The starting design is a 69-residue minibinder that rests its first and third helices against an archaeal HMA domain-containing protein.

The target's sequence: MITEDENMKKIELDVKGMHCKSCVIILTDALTEHKGVKDAKVDLKKSNATVSYDDRMIDESKLIQIISKEGYEAKMSRTAKYVLDHDQKSVISGTSR

The starting binder's sequence: SISIEDLYEDFKYLRDKVIALGGNLSEFEKEIKVFRRYEETRKASEEDMKIILRGNKRLNKILRKLEKS

Predicted complex (target, then binder):
Amino acid sequence: MITEDENMKKIELDVKGMHCKSCVIILTDALTEHKGVKDAKVDLKKSNATVSYDDRMIDESKLIQIISKEGYEAKMSRTAKYVLDHDQKSVISGTSR
Amino acid sequence: SISIEDLYEDFKYLRDKVIALGGNLSEFEKEIKVFRRYEETRKASEEDMKIILRGNKRLNKILRKLEKS
Repeated sequence: MITEDENMKKIELDVKGMHCKSCVIILTDALTEHKGVKDAKVDLKKSNATVSYDDRMIDESKLIQIISKEGYEAKMSRTAKYVLDHDQKSVISGTSR
Repeated sequence: SISIEDLYEDFKYLRDKVIALGGNLSEFEKEIKVFRRYEETRKASEEDMKIILRGNKRLNKILRKLEKS
């Protein structure tokens, strides 16, 4: 039986200061060890992290703090290209260049 | 999920960048010894890999500081 988590959110964070593949592992581990984080995909080449999380247990500010504690810099991507559960329509209308 | 080769290539890259920017590696004697063992034998234990990974974390922080100055 397949179950879906209806409270899961996914955000993209811009991350600065990653110089090597080891940074990917370190940051991925730091993010996923926190309760509420379901998955973290860190991409060195794109300099970003995509985090799936339960927003009742952890929020975006805490995710940014975790990355900052590891010595990197993070902020939410302003050109949110991923669909969120609640704000899909407004994000799409805002992506004009 | 990182390969032994990637881990050691990261160490070499970070070490060389820190040296090139005038950084000091005196605190990394253990990591350098483990790195040289890998260069000579192409073998690394899980403990050796952990030593290098943590060394890479520390070197990256030093490199960021040197680049910002």

On one side, the binder's I2, D6, D10 and L14 gather around the target's C20, K21 and S22, where a loop turns into a helix. On the other, the binder's third helix runs from L53 to E67, passing the target's I26 and H19 and reaching its E70, G71 and E73.

All structures and outcomes here are computed, not measured, with each effect drawn from a comparison of predicted interfaces. Every mutant is made from the running best and judged against it, beginning with the starting design.

## K68R

The binder's K68, late in the third helix, only grazes the target's E73. Verdict on K68R? Neutral, by prediction. Arginine keeps the positive charge but makes no lasting contact, so the swap probably has little to gain or lose. K68 stays.

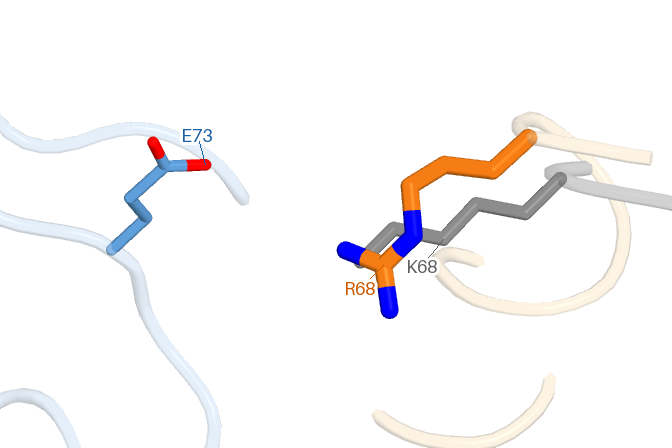
K68R near the target's E73, with the old side chain in gray, the new one in orange and target residues in blue. Only one of the repeated predictions is pictured each time, with dashes for its possible hydrogen bonds; the text counts only contacts that most of the models share.

## L14G

L14, in the binder's first helix, packs against the target's C20. Following L14G, how does the mutant compare with the running best? It is predicted to bind worse, and it has no reliable placement on the target. Glycine removes the nonpolar side chain and tends to loosen helices, either of which could matter.

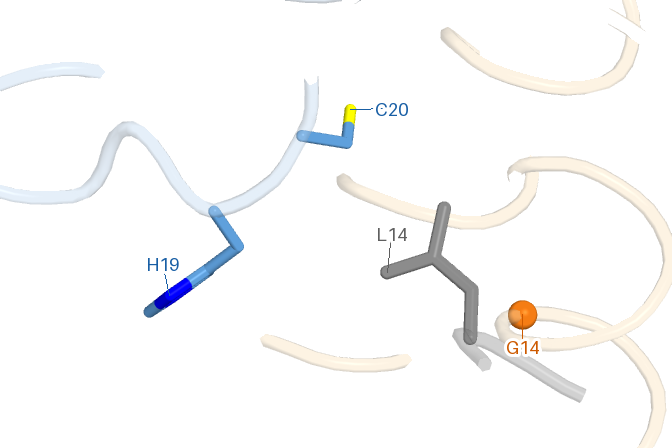
L14G beside the target's H19 and C20.

## L53I

The binder's L53 sits in the third helix, against the target's S22 and I26. Might L53I be expected to bind more poorly? Yes, poorer binding is expected, and the binding geometry becomes uncertain. Isoleucine is just as greasy as leucine but branches closer to the backbone, which suggests that shape matters here.

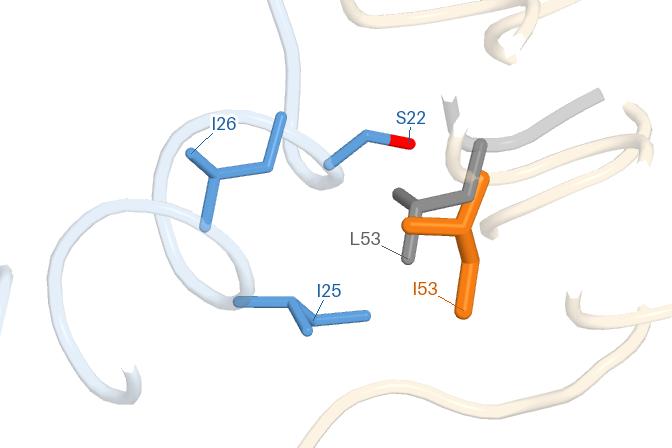
L53I with the target's S22, I25 and I26.

## Y13F+L14P

In the binder's first helix, Y13 brushes the target's H19 while L14 leans on its C20. Is Y13F+L14P better, worse or a tie? Far worse in the prediction, with no dependable docking. Proline cannot donate the backbone hydrogen bond a helix needs, making it the natural suspect, though the loss of the tyrosine hydroxyl is not tested alone.

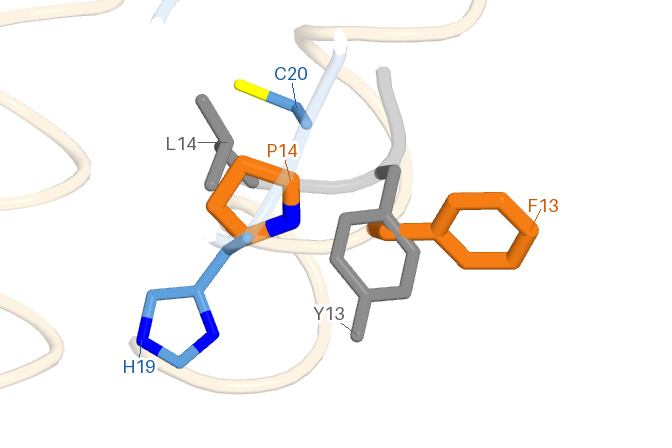
Y13F+L14P laid onto the earlier design's pose, near the target's H19 and C20.

## L53H

This mutant returns to the binder's L53, which covers the target's S22 and I26. What's the binding verdict on L53H? Unfavorable: weaker binding is predicted, and no clear arrangement emerges. A flat, polar ring is probably a poor substitute for leucine against the nonpolar target residue I26.

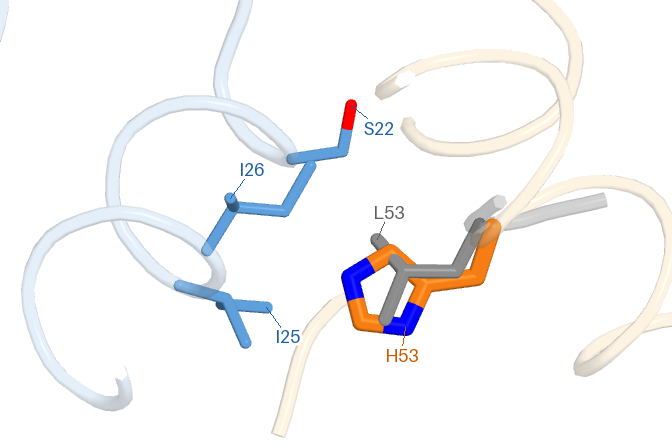
L53H with the target's S22, I25 and I26.

## K57E+E67W

The binder's K57 lies against the target's I26 and E70, forming a salt bridge with the latter. Farther along the third helix, E67 hydrogen-bonds to the target's H19. Verdict on K57E+E67W? Predicted to be detrimental, with the binder's position left in doubt. Glutamate at 57 would face a like charge, and tryptophan brings bulk near H19. Either could be responsible.

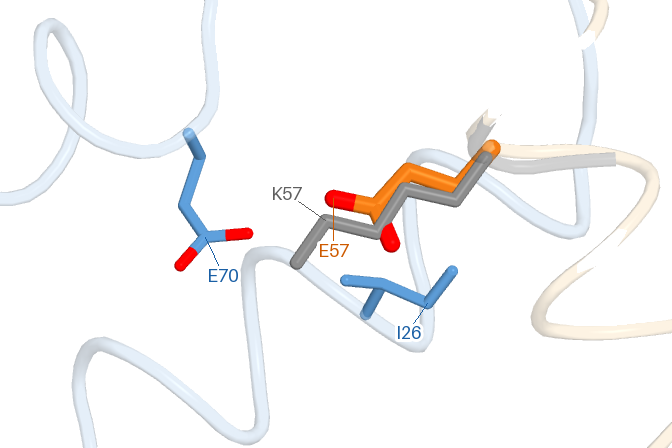
K57E, one of the two swaps, with the target's I26 and E70.

## D6Y+L53Y

D6, in the binder's first helix, forms a salt bridge with the target's K21, and L53 rests on its S22 and I26. Following D6Y+L53Y, how does the mutant compare with the running best? Modelled binding is far worse, and no trustworthy fit is found. One tyrosine removes a charge pair and the other may crowd the leucine's spot, but their effects can't be separated.

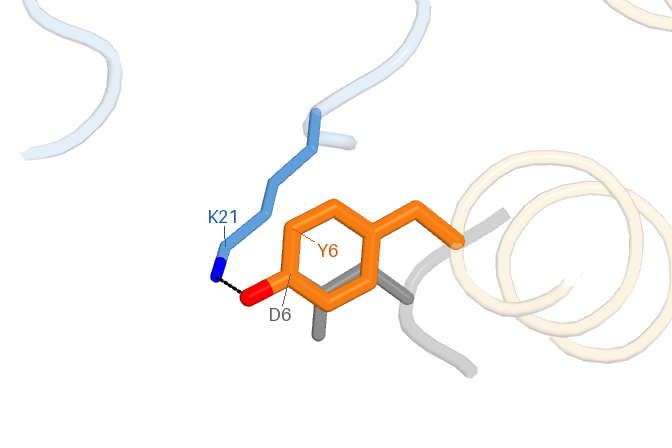
D6Y, one of the two swaps, beside the target's K21.

## L14T

Here the swap is again at the binder's L14, the side chain that meets the target's C20. Might L14T be expected to bind more poorly? Yes, much more poorly, and the complex is ill defined. Threonine is shorter, more polar and less at home in a helix than leucine. The contacts don't explain why it costs more than glycine.

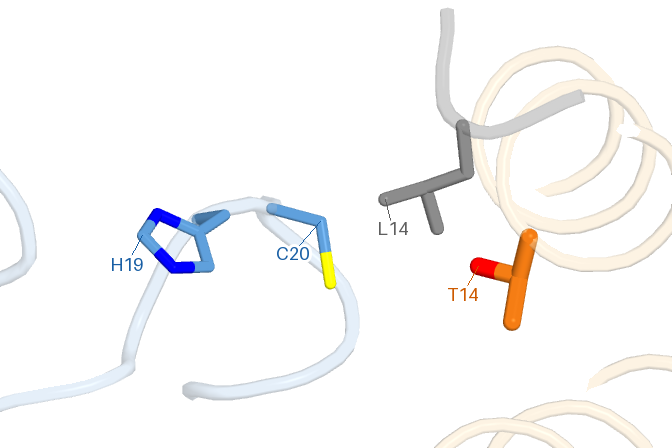
L14T beside the target's H19 and C20.

## D10E

The binder's D10 nestles against the target's C20 and K21, hydrogen-bonding to the backbone of K21 and S22 and to the S22 side chain. Is D10E better, worse or a tie? Worse, as computed, with no settled way of binding.

The first turn of a helix has exposed backbone NH groups that welcome a carboxylate. Glutamate has the same charge as aspartate but is one carbon longer, so it probably overshoots them.

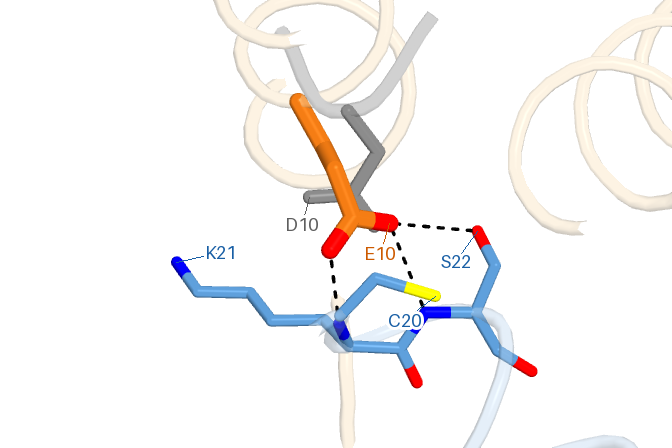
D10E with the target's C20, K21 and S22.

## R64N

From the binder's third helix, R64 lies against the target's G17, hydrogen-bonds to the backbone of G71 and makes a salt bridge with E73. What's the binding verdict on R64N? Strongly favorable: much tighter binding is predicted.

Asparagine gives up the salt bridge but keeps the G17 packing and G71 bond, and adds hydrogen bonds to the G17 backbone and to H19. The binder's K61 now bonds to the backbone of the target's K69 and packs against E70 and G71. A shorter side chain may let the helix settle closer to these loops. This mutant becomes the running best.

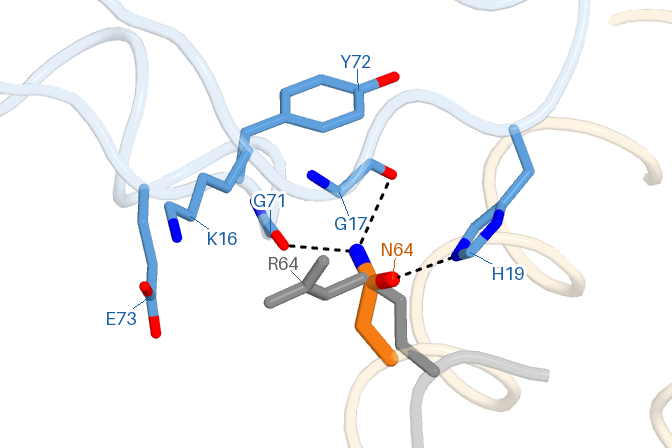
R64N among the target's G17, H19, G71 and E73.

## L14A+N56Q

The binder's L14 touches the target's C20, while N56, in the third helix, packs against and hydrogen-bonds to its S22. Verdict on L14A+N56Q? Highly detrimental in the prediction.

Alanine loses hold of C20, and glutamine leaves S22 for I26. The binder's N60 also abandons the target's G17 and H19 and bonds to Y72 instead. The pair seems to shift the interface, though neither swap can be blamed alone.

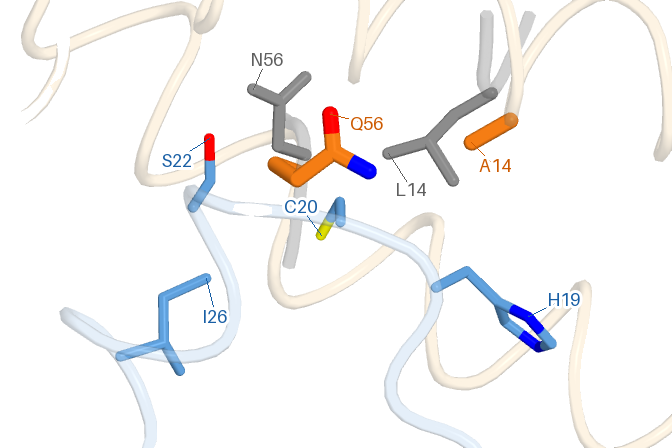
L14A+N56Q with the target's H19, C20, S22 and I26.

## L14G+K68E

In the running best, the binder's K68 forms a salt bridge with the target's E73, and L14 still meets C20. Following L14G+K68E, how does the mutant compare? It is expected to bind far worse. Neither new residue keeps a stable contact. L14G hurt by itself in the starting design, and placing a negative charge near E73 may add to the damage.

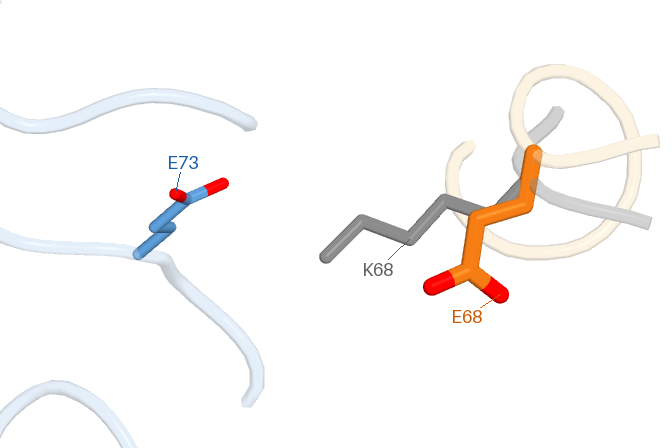
K68E, one of the two swaps, near the target's E73.

## L53F+N60G

The binder's L53 covers the target's S22 and I26. Two turns along, N60 hydrogen-bonds to the backbone of the target's G17 and H19 and packs against H19 and C23. Might L53F+N60G be expected to bind more poorly? Yes, weaker binding is predicted.

Phenylalanine keeps I26 and trades S22 for I25, while glycine holds on to nothing. The binder's K61 also loses the target's K69 and G71. Losing the asparagine's bonds is a plausible cause, but the ring may contribute.

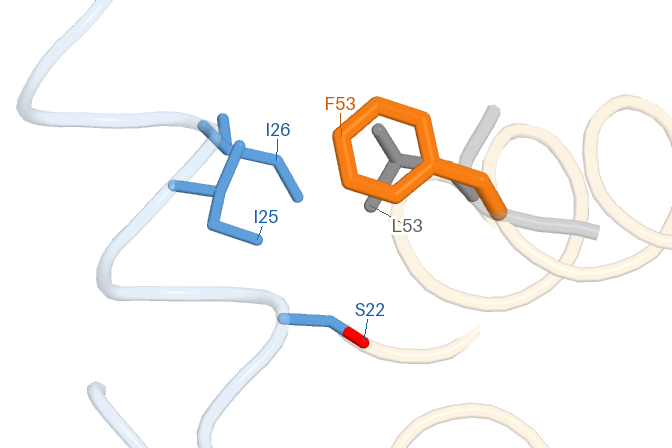
L53F, one of the two swaps, with the target's S22, I25 and I26.

## I2F+D10K

I2, in the binder's opening loop, packs against the target's K21, S22 and I25, while D10 bonds to the backbone of K21 and S22. Is I2F+D10K better, worse or a tie? Far worse, by prediction, with no credible placement. Lysine cannot accept those hydrogen bonds and brings a positive charge near K21. That is a likely culprit, although the bulkier phenylalanine is never tried alone.

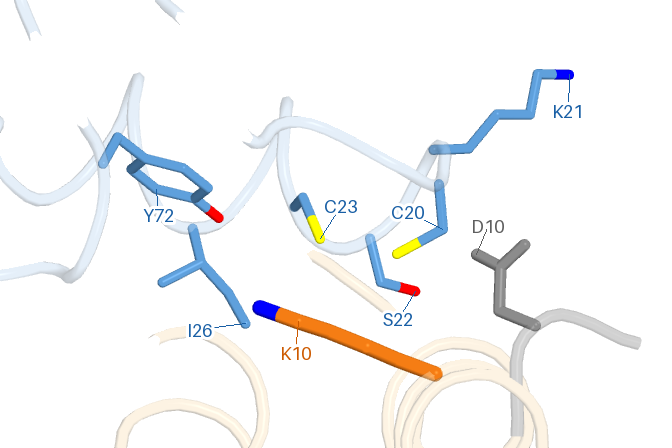
D10K, one of the two swaps, with nearby target residues including C20, K21 and S22.

## Y13H+K57M

The binder's Y13 skims the target's H19, and K57 rests on its I26 while pairing with E70. What's the binding verdict on Y13H+K57M? Unfavorable: computed binding is weaker.

Histidine makes the same glancing contact as tyrosine. Methionine packs against the target's S22, C23 and I26 but forms no salt bridge, and the binder's K61 loses its contacts with K69 through G71. The extra packing may not repay the lost charge, though Y13H could share the blame.

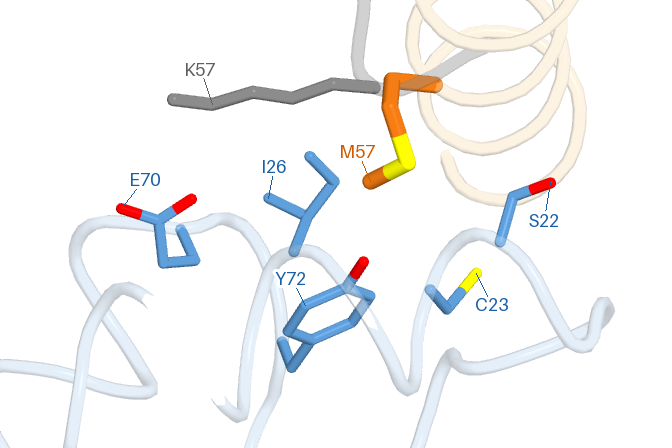
K57M, one of the two swaps, with target residues including S22, C23, I26 and E70.

## L7R+N64D

L7, in the binder's first helix, hardly reaches the target's S22, while N64 hydrogen-bonds to its H19 and to the backbone of G17 and G71. Verdict on L7R+N64D? Neutral, as modelled.

Arginine stays just as marginal. Aspartate bonds to and packs against H19, but the backbone bonds disappear, as do the contacts of the binder's K61. Those losses make the tie hard to explain, although a short side chain reaching H19 may be what counts at 64. Neither swap is kept.

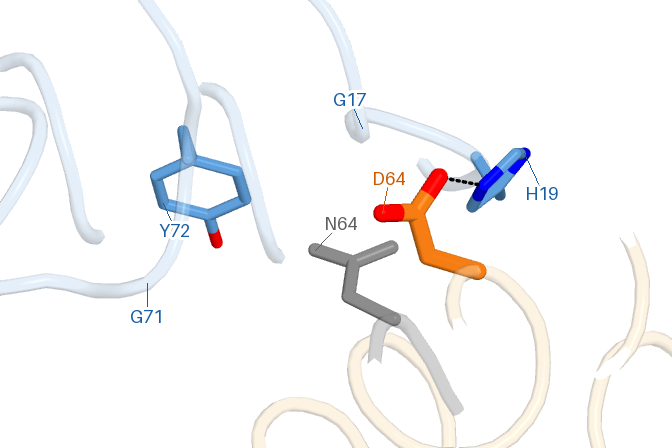
N64D, one of the two swaps, with the target's G17, H19, G71 and Y72.

## K57R+E67L

The binder's K57 meets the target's I26 and E70, and E67 hydrogen-bonds to its H19. Following K57R+E67L, how does the mutant compare with the running best? It is predicted to bind better.

Arginine preserves the I26 packing and E70 salt bridge, leucine only brushes H19, and the binder's K61 slips off G71. These contacts don't explain the gain. Arginine may pair better with E70, or leucine may steady the helix, but neither is tested separately. Both swaps enter the running best.

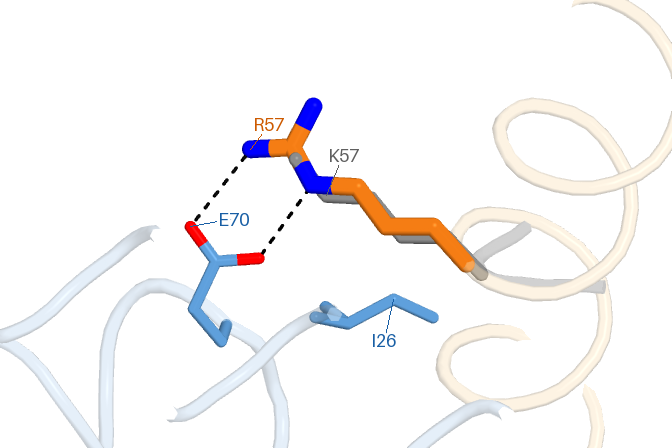
K57R, one of the two swaps, with the target's I26 and E70.

## E27G+E31S

The binder's E27, in a loop, and E31, in the second helix, make no persistent contact with the target. Might E27G+E31S be expected to bind more poorly? No; predicted binding is similar. The new residues also stay clear of the target, which probably explains the small effect. The running best is unchanged.

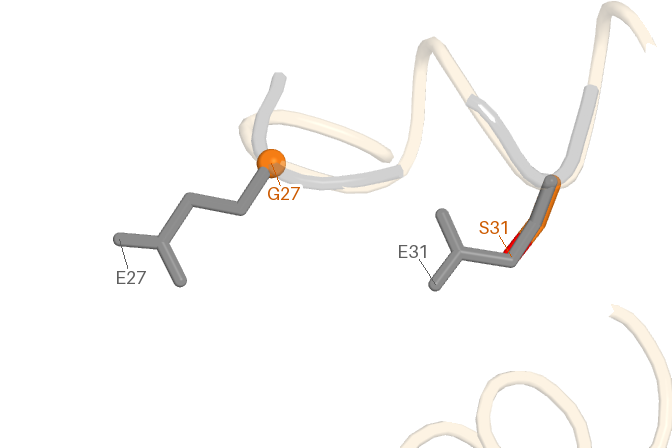
E27G+E31S, with no target residue close enough to be drawn.

## What the target wants

The best design overall carries K57R+R64N+E67L and is predicted to bind far better than the start, with a well-defined interface.

Its sequence: SISIEDLYEDFKYLRDKVIALGGNLSEFEKEIKVFRRYEETRKASEEDMKIILRGNRRLNKILNKLLKS

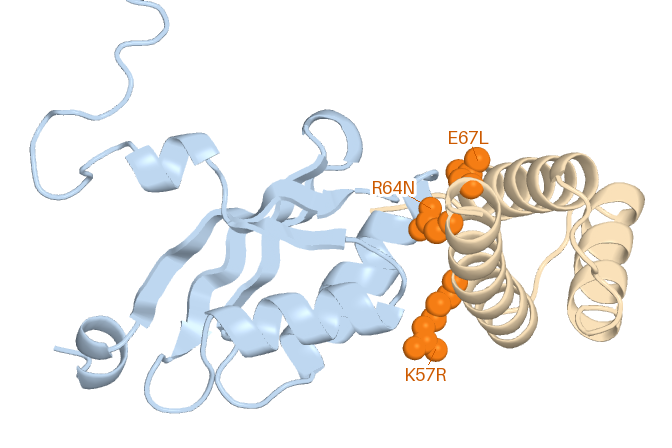
The final complex, with the target in pale blue, the binder in pale orange and the side chains that differ from the start as orange spheres.

Around the target's C20, K21 and S22, the predictions favor aspartate at binder position 10, where even glutamate falls short, and leucine at 14. Leucine also suits 53, against the target's I26. The binder's I2, D6 and N56 complete this patch, though they are only changed in pairs.

Along the third helix, the predictions favor short polar side chains facing the target's G17 and H19. Asparagine at 64 gives the clearest gain, aspartate appears tolerable there, and N60 supplies neighboring backbone bonds. Positive residues at 57 and 68 complement the target's E70 and E73, while the hydrogen bond from binder position 67 seems dispensable.

The predictions argue against small or helix-breaking residues at 14 and reshaped side chains at 53. With the caution due to paired swaps, they also disfavor glycine at 60, loss of the positive charge at 57, and charge reversals at 10 or 68.